# Mutating a nanobody against a pyridoxamine 5'-phosphate oxidase family protein

The target is a pyridoxamine 5'-phosphate oxidase family protein from Zhenpiania hominis.

Target sequence: MDEIMEFLKECKTSFVATCGGDQPYVRPQGFSMIYNGSLCFCTADEKATSKELKANPNVEISAANGTKFIRIRGKAEFQGQDAAEKALEMMPQLAQMVRPGKFEIFAVKGGTAVIADLTTGESKTIAL

Starting nanobody, numbered sequentially: QVQLQESGGGLVQAGGSLRLSCAASGRTDNILFMAWFRQTPGKEREFVAAIIWRNGEILYADSVKGRLTISRGNAKNTVSLQMNVLKPDDTAVYYCAAFQRLGDRFYLYWGQGTQVTVSS

Predicted starting complex, target first:
Amino acid sequence: MDEIMEFLKECKTSFVATCGGDQPYVRPQGFSMIYNGSLCFCTADEKATSKELKANPNVEISAANGTKFIRIRGKAEFQGQDAAEKALEMMPQLAQMVRPGKFEIFAVKGGTAVIADLTTGESKTIAL
Amino acid sequence: QVQLQESGGGLVQAGGSLRLSCAASGRTDNILFMAWFRQTPGKEREFVAAIIWRNGEILYADSVKGRLTISRGNAKNTVSLQMNVLKPDDTAVYYCAAFQRLGDRFYLYWGQGTQVTVSS
Repeated sequence: MDEIMEFLKECKTSFVATCGGDQPYVRPQGFSMIYNGSLCFCTADEKATSKELKANPNVEISAANGTKFIRIRGKAEFQGQDAAEKALEMMPQLAQMVRPGKFEIFAVKGGTAVIADLTTGESKTIAL
Repeated sequence: QVQLQESGGGLVQAGGSLRLSCAASGRTDNILFMAWFRQTPGKEREFVAAIIWRNGEILYADSVKGRLTISRGNAKNTVSLQMNVLKPDDTAVYYCAAFQRLGDRFYLYWGQGTQVTVSS
């Protein structure tokens, strides 16, 4: 978990892939945290990401820094408002995103994270 | 349900100092944090600093770290922003914000804003 968080912090921006029926979507985002032992990300209930994940929880997050990249794959599990409170205390600027809708936190569970290097071919797999 | 009143803005020369204050009143139970944001015309409000009410943790935007200091004021539900070594880029309307949780809902409140103008 700590290695995943360190890499995401280095990348700053990560990309969340979702399914909208047969159509894949991918969108940038910049928040992550460990909450109750799970890797968590944010969205809002008015956003398409949230609606897609509620209809199909299959999710992948990817990010890159130089020649290294991460792929985090699993199923989205939406969390209660205590997780949202924690996220907002960690990053108060997220409060501005609450205005158009409701702020949401989802955990990625039941999958793996792969950190790999494109040039060396080395990789490491971490269970979620 | 929460009212915020800012004070302390004004005109100051570059390199100078100002102290902003904000008092929250009304239904102030379960405030999670109080914060300062700022806004220049044509741009979105930019985060400056926050105090997390539960544990006193303080957060700053990178652009102001070391020059601006947020603190709790002497009065209940008051925050201050000490602004030192001010630069023309600090010119903006400064807004106090409070973020409150009541049950499963979050509420964001803003003050009316106070103008800070830093002349070169």

All structures and binding changes here are computed predictions, unconfirmed by measurement.

## Leucine in place of Phe33

With leucine at binder position 33, predicted affinity falls below that of the starting design, our reference until a variant improves on it. In CDR1, phenylalanine lies against the target's Leu88 and Pro92. Leucine keeps only Pro92, suggesting that it is too small to span both.

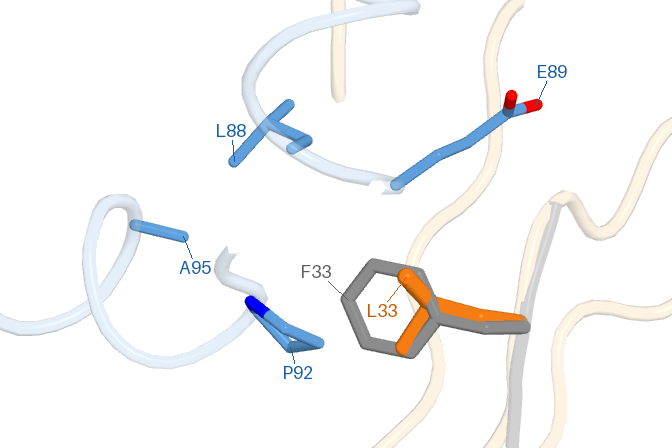
Leucine in place of Phe33 near target Leu88 and Pro92, with the old side chain gray, the new one orange and target residues blue. The close-ups each come from a single predicted structure, whose polar contacts are dashed; the text goes by what most predictions agree on, which may be fewer bonds.

## Tyrosine in place of Phe33

Judged against the reference, the Tyr33 variant's predicted hold is looser. Tyrosine touches target Pro92 and hydrogen-bonds to its backbone, but it too lets go of Leu88. The new bond apparently does not make up for that loss.

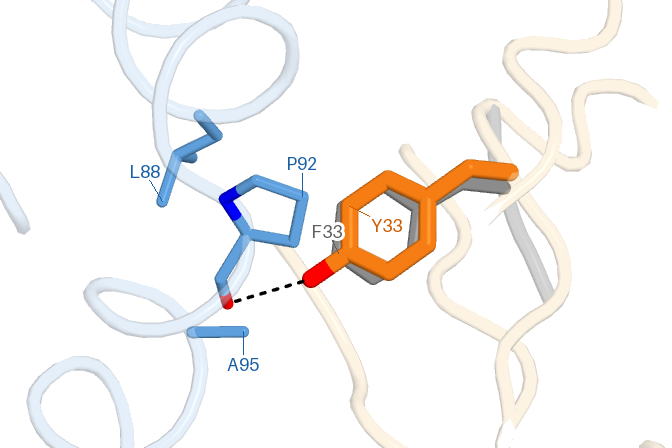
Tyrosine in place of Phe33, near target Leu88, Pro92 and Ala95.

## Phenylalanine in place of Leu59, aspartate in place of Phe106

In the Phe59/Asp106 variant, modelled binding is weaker. Phe59 in CDR2 adds target Glu89 to leucine's Pro92 contact. In CDR3, Phe106 rests on target Gln81, Ala84, Glu85 and Leu88, whereas aspartate leaves them for Val98 and the Gly101–Phe103 loop. Vacating that patch is plausibly costly, though the two mutations cannot be separated.

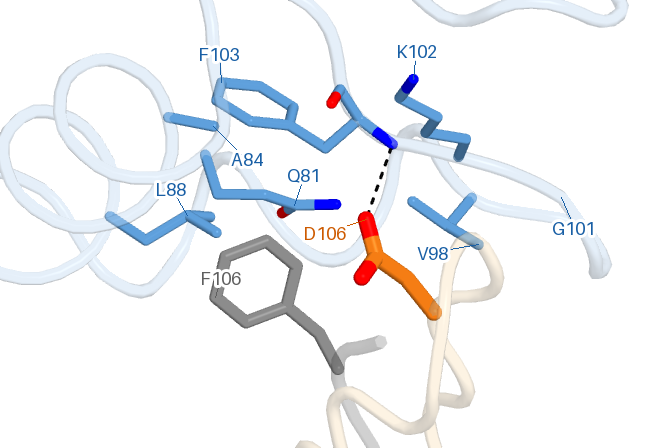
Aspartate in place of Phe106, with target residues including Ala84, Leu88 and Lys102.

## Isoleucine in place of Leu32, asparagine in place of Phe33

Ile32 and Asn33 together are predicted to reduce binding greatly. The original CDR1 pair touches target Glu85, Leu88 and Pro92, but the variant cannot be placed reliably on the target. Small, polar asparagine seems a poor substitute for a ring, although either mutation could be responsible.

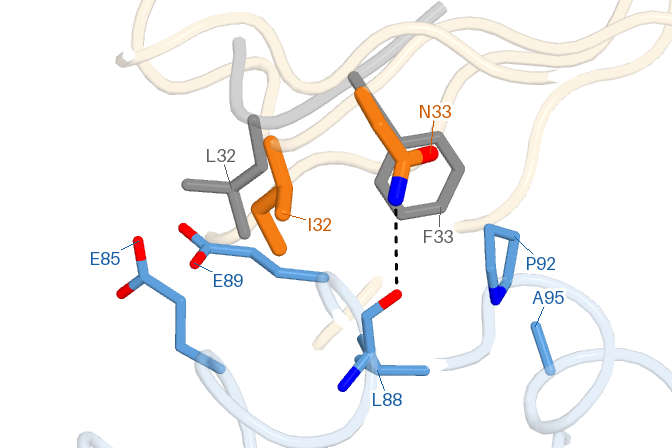
Isoleucine and asparagine in place of Leu32 and Phe33, near target Glu85, Leu88 and Pro92.

## Phenylalanine in place of Leu59, tyrosine in place of Phe99

With Phe59 and Tyr99, the binder is expected to hold less firmly. Phe59 touches target Met90 as well as Pro92, and Tyr99 in CDR3 keeps phenylalanine's contacts with Leu88 and Ala95. However, the binder's Phe33, Leu108 and Trp110 each lose a contact, so the added bulk may disturb the surrounding fit.

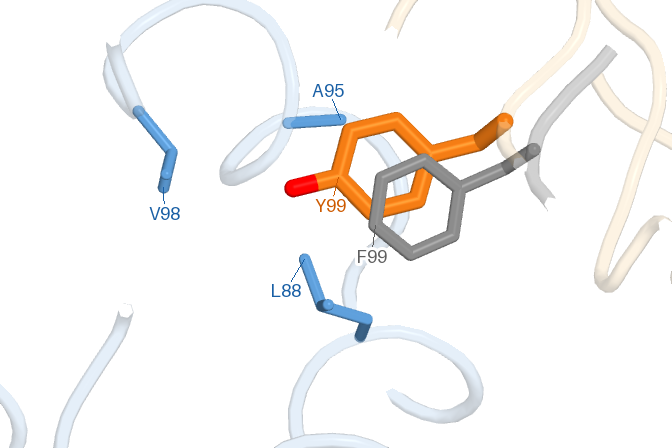
Tyrosine in place of Phe99, near target Leu88, Ala95 and Val98.

## Tryptophan in place of Phe33

The predicted affinity of the Trp33 variant comes out ahead, and it becomes the reference. Tryptophan keeps target Pro92, reaches Ala95, and trades packing against Leu88 for a hydrogen bond to its backbone. The indole offers a broad nonpolar face and an NH donor. Unlike leucine and tyrosine, it stays engaged with Leu88, which may explain its advantage.

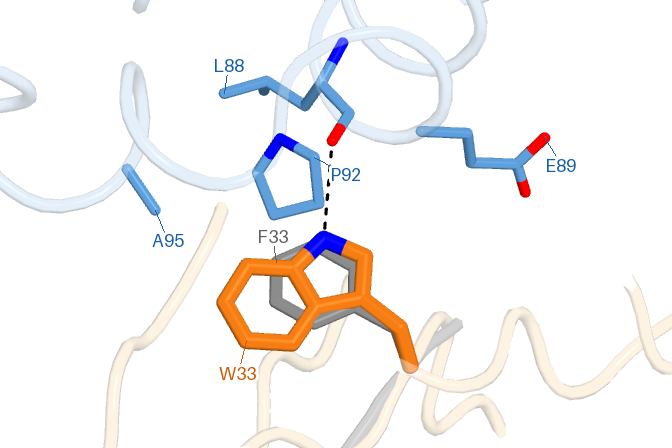
Tryptophan in place of Phe33, near target Leu88, Pro92 and Ala95.

## Lysine in place of Ile52

Judged against the Trp33 reference, the Lys52 variant's computed hold is looser. Both side chains at this CDR2 position lie against target Glu89, but lysine forms no salt bridge with it, so its charge may go poorly compensated. Elsewhere, the binder's Arg54 gains a salt bridge to Glu85, while its Arg45 loses a backbone hydrogen bond to Gln96.

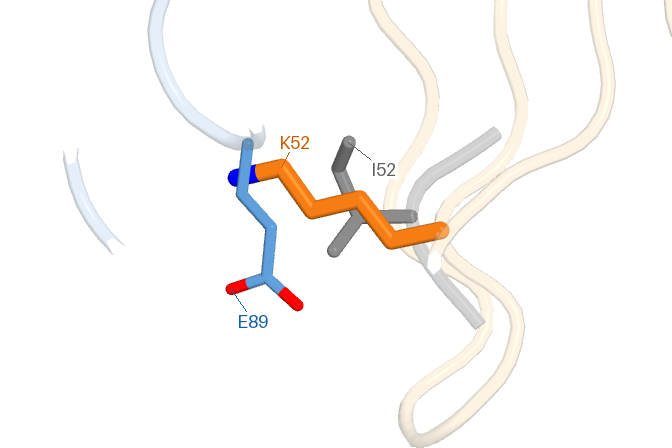
Lysine in place of Ile52, near target Glu89.

## Tryptophan in place of Leu32, isoleucine in place of Leu59

In the Trp32/Ile59 variant, predicted binding is much weaker. The original leucines touch target Glu85 and Pro92, respectively. No dependable complex emerges with their replacements, so contacts cannot tell us which mutation does the damage.

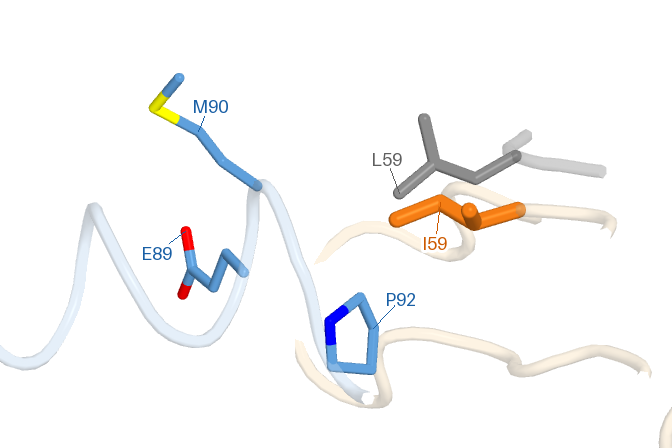
Isoleucine in place of Leu59, near target Glu89, Met90 and Pro92.

## Tryptophan in place of Arg54

Trp54 is predicted to reduce binding sharply. Arginine in CDR2 forms a salt bridge with target Glu89, despite the like charge of target Lys86 nearby. Neutral tryptophan finds no lasting contact, and the binder shifts position, suggesting that the charge pair helps anchor it.

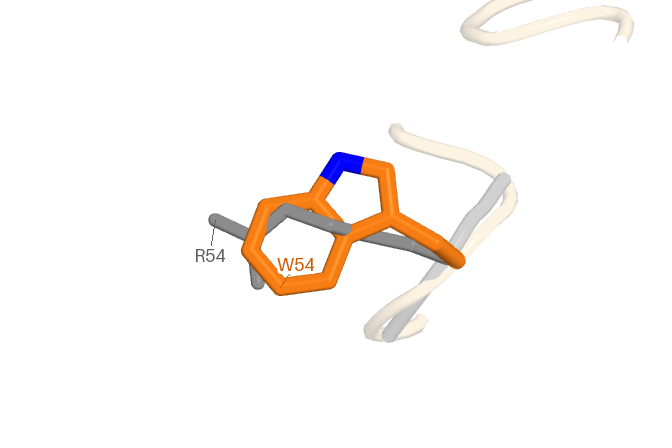
Tryptophan in place of Arg54, with the old binder laid onto the new pose and no target residue close enough to draw.

## Leucine in place of Phe99

With Leu99, the binder is expected to hold more firmly, and this mutation joins Trp33 in the reference. Leucine keeps target Leu88 but gives up Ala95, and binder Arg45 loses its hydrogen bond to Gln96. These losses do not explain the gain. Perhaps a smaller side chain fits better alongside Trp33, which also reaches Ala95.

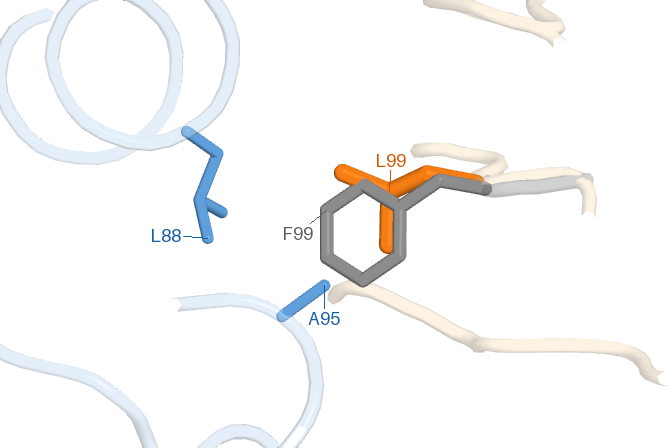
Leucine in place of Phe99, near target Leu88 and Ala95.

## Leucine in place of Ile31

The predicted affinity of the Leu31 variant comes out about even, so the reference keeps isoleucine. Neither side chain at this CDR1 position touches the target consistently, which probably makes the exchange inconsequential.

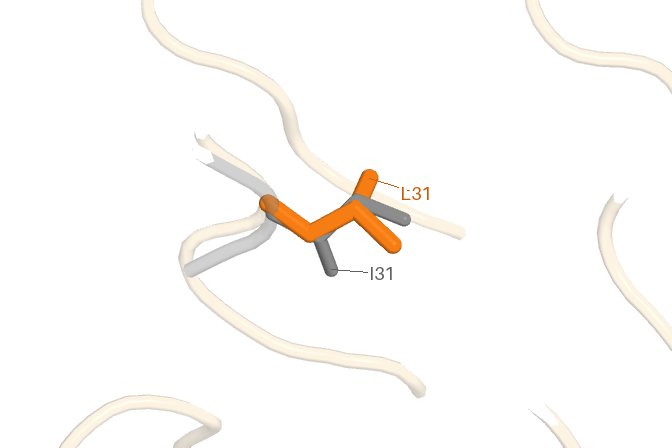
Leucine in place of Ile31, with no target residue close enough to draw.

## Valine in place of Leu32

Judged against the reference, the Val32 variant's modelled hold is far looser. Leucine rests on target Glu85, whereas the shorter valine only grazes Glu89. The binder moves, and both its Ile52 contact and its Arg54 salt bridge with Glu89 disappear, a probable source of the loss.

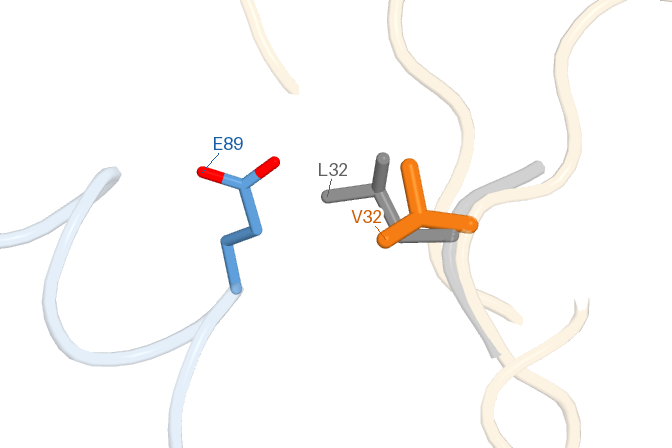
Valine in place of Leu32 near target Glu89, with the old binder laid onto the new pose.

## Tyrosine in place of Phe106

In the Tyr106 variant, predicted binding is weaker. Tyrosine retains much of phenylalanine's packing and adds hydrogen bonds to target Gln81 and Glu85, but drops a contact with Val98. The binder also loses Arg101's salt bridge to Asp82 and Asp104's hydrogen bond to Gln81. The hydroxyl may thus displace polar interactions as well as create them.

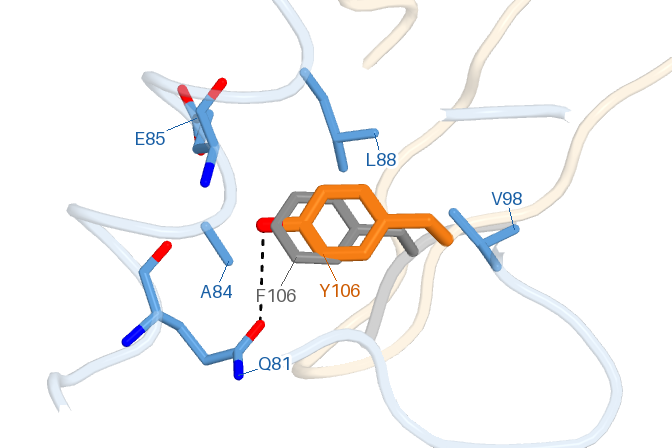
Tyrosine in place of Phe106, near target Gln81, Ala84, Glu85, Leu88 and Val98.

## Phenylalanine in place of Asp29, valine in place of Leu32

Phe29 and Val32 together are predicted to enhance binding, and both enter the reference. Valine now keeps leucine's contact with target Glu85 and adds Glu89, while neither residue at position 29 touches the target steadily. Since valine alone fares badly on the same background, Phe29 makes the difference, perhaps by reshaping CDR1 or removing a negative charge near an acidic surface. Its effect without valine is untested.

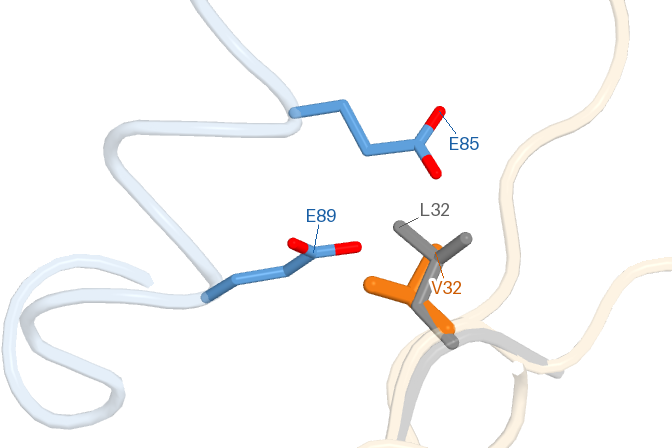
Valine in place of Leu32, near target Glu85 and Glu89.

## Lysine in place of Ile52, with Phe29, Val32 and Leu99 present

With Lys52 on this background, the binder is expected to hold far less firmly. Lysine gives up isoleucine's contact with target Glu89 and hydrogen-bonds to the Met90 backbone. The binder slips, breaking its Arg54 salt bridge. On both backgrounds, then, a compact nonpolar side chain appears to suit this position better.

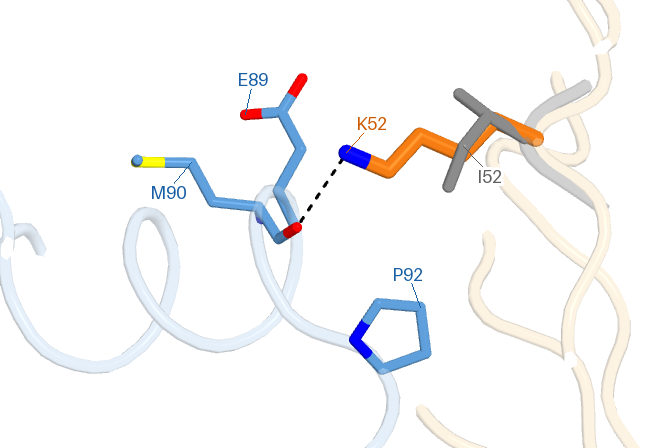
Lysine in place of Ile52 near target Glu89, Met90 and Pro92, with the old binder laid onto the new pose.

## Lysine in place of Arg54

The computed affinity of the Lys54 variant comes out roughly level, and arginine stays. Lysine preserves the salt bridge with target Glu89 and avoids arginine's close approach to Lys86. Set beside the tryptophan result, this suggests that positive charge matters more than which residue supplies it.

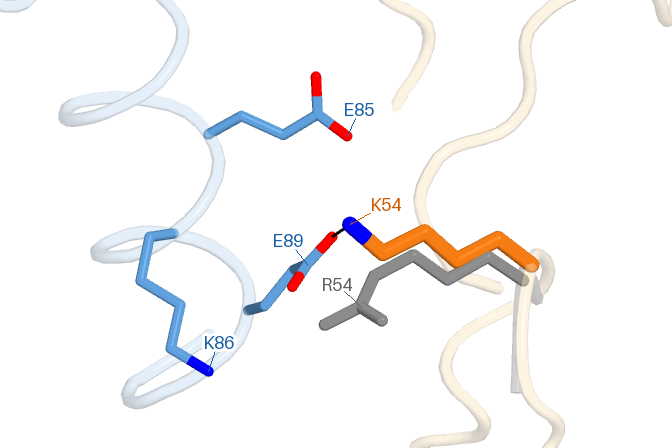
Lysine in place of Arg54, near target Glu85, Lys86 and Glu89.

## Isoleucine in place of Phe106, lysine in place of Leu108

Judged against the reference, the Ile106/Lys108 variant's predicted hold is looser. Isoleucine keeps target Ala84, Glu85 and Leu88 but misses Gln81 and Val98. Lys108, also in CDR3, keeps Ala95, hydrogen-bonds to its backbone and exchanges Gln96 for Val98. Binder Asp104 also releases Gln81. Weaker attachment there may matter, but neither mutation is tested alone.

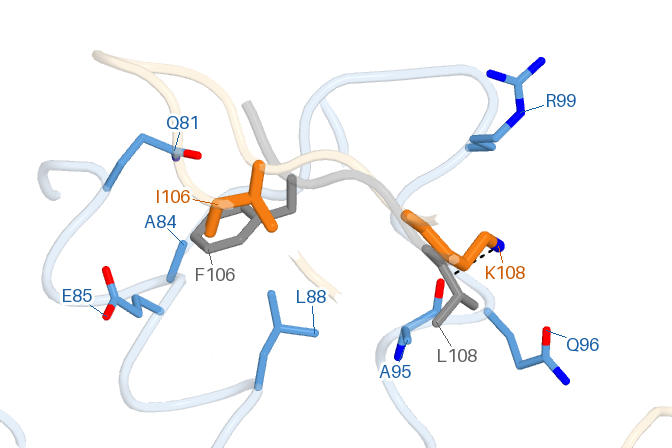
Isoleucine and lysine in place of Phe106 and Leu108, with target residues including Gln81, Leu88, Ala95 and Gln96.

## Serine in place of Phe106

In the Ser106 variant, modelled binding is much weaker. The variant hydrogen-bonds to target Glu85 and Glu89 through this serine, but abandons Gln81, Ala84, Leu88 and Val98, and the binder settles in a different position. A small polar residue apparently cannot replace the ring's broad packing surface.

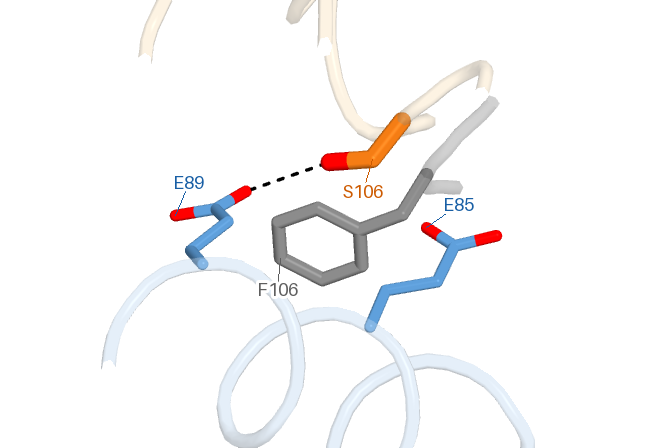
Serine in place of Phe106 near target Glu85 and Glu89, with the old binder laid onto the new pose.

## What this target wants from a binder

The best design carries Phe29, Val32, Trp33 and Leu99. It is predicted to bind far better than the starting nanobody, with a confidently modelled interface.

Final sequence: QVQLQESGGGLVQAGGSLRLSCAASGRTFNIVWMAWFRQTPGKEREFVAAIIWRNGEILYADSVKGRLTISRGNAKNTVSLQMNVLKPDDTAVYYCAALQRLGDRFYLYWGQGTQVTVSS

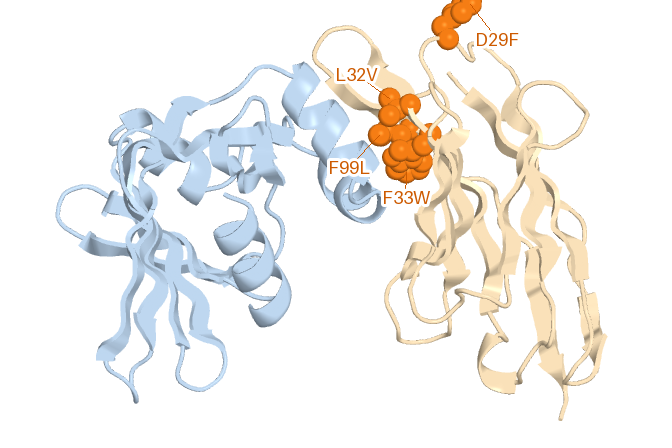
The final complex, with the target pale blue, the binder pale orange and side chains that differ from the start as orange spheres.

The predictions favor nonpolar coverage of the target's helical surface around Leu88, Pro92 and Ala95. On the binder, that means tryptophan at 33, with its hydrogen bond to the Leu88 backbone, leucine at 99, and phenylalanine at 106. They also favor positive charge facing the acidic residues: arginine or lysine at binder position 54 pairs with Glu89, and binder Arg101, never mutated here, pairs with Asp82 and Glu85.

The predictions argue against leucine or tyrosine at 33, lysine replacing isoleucine at 52, tryptophan at 54, and smaller or more polar residues at 106, even when these add hydrogen bonds. They support valine at 32 only in company with Phe29, so those two mutations are best carried together.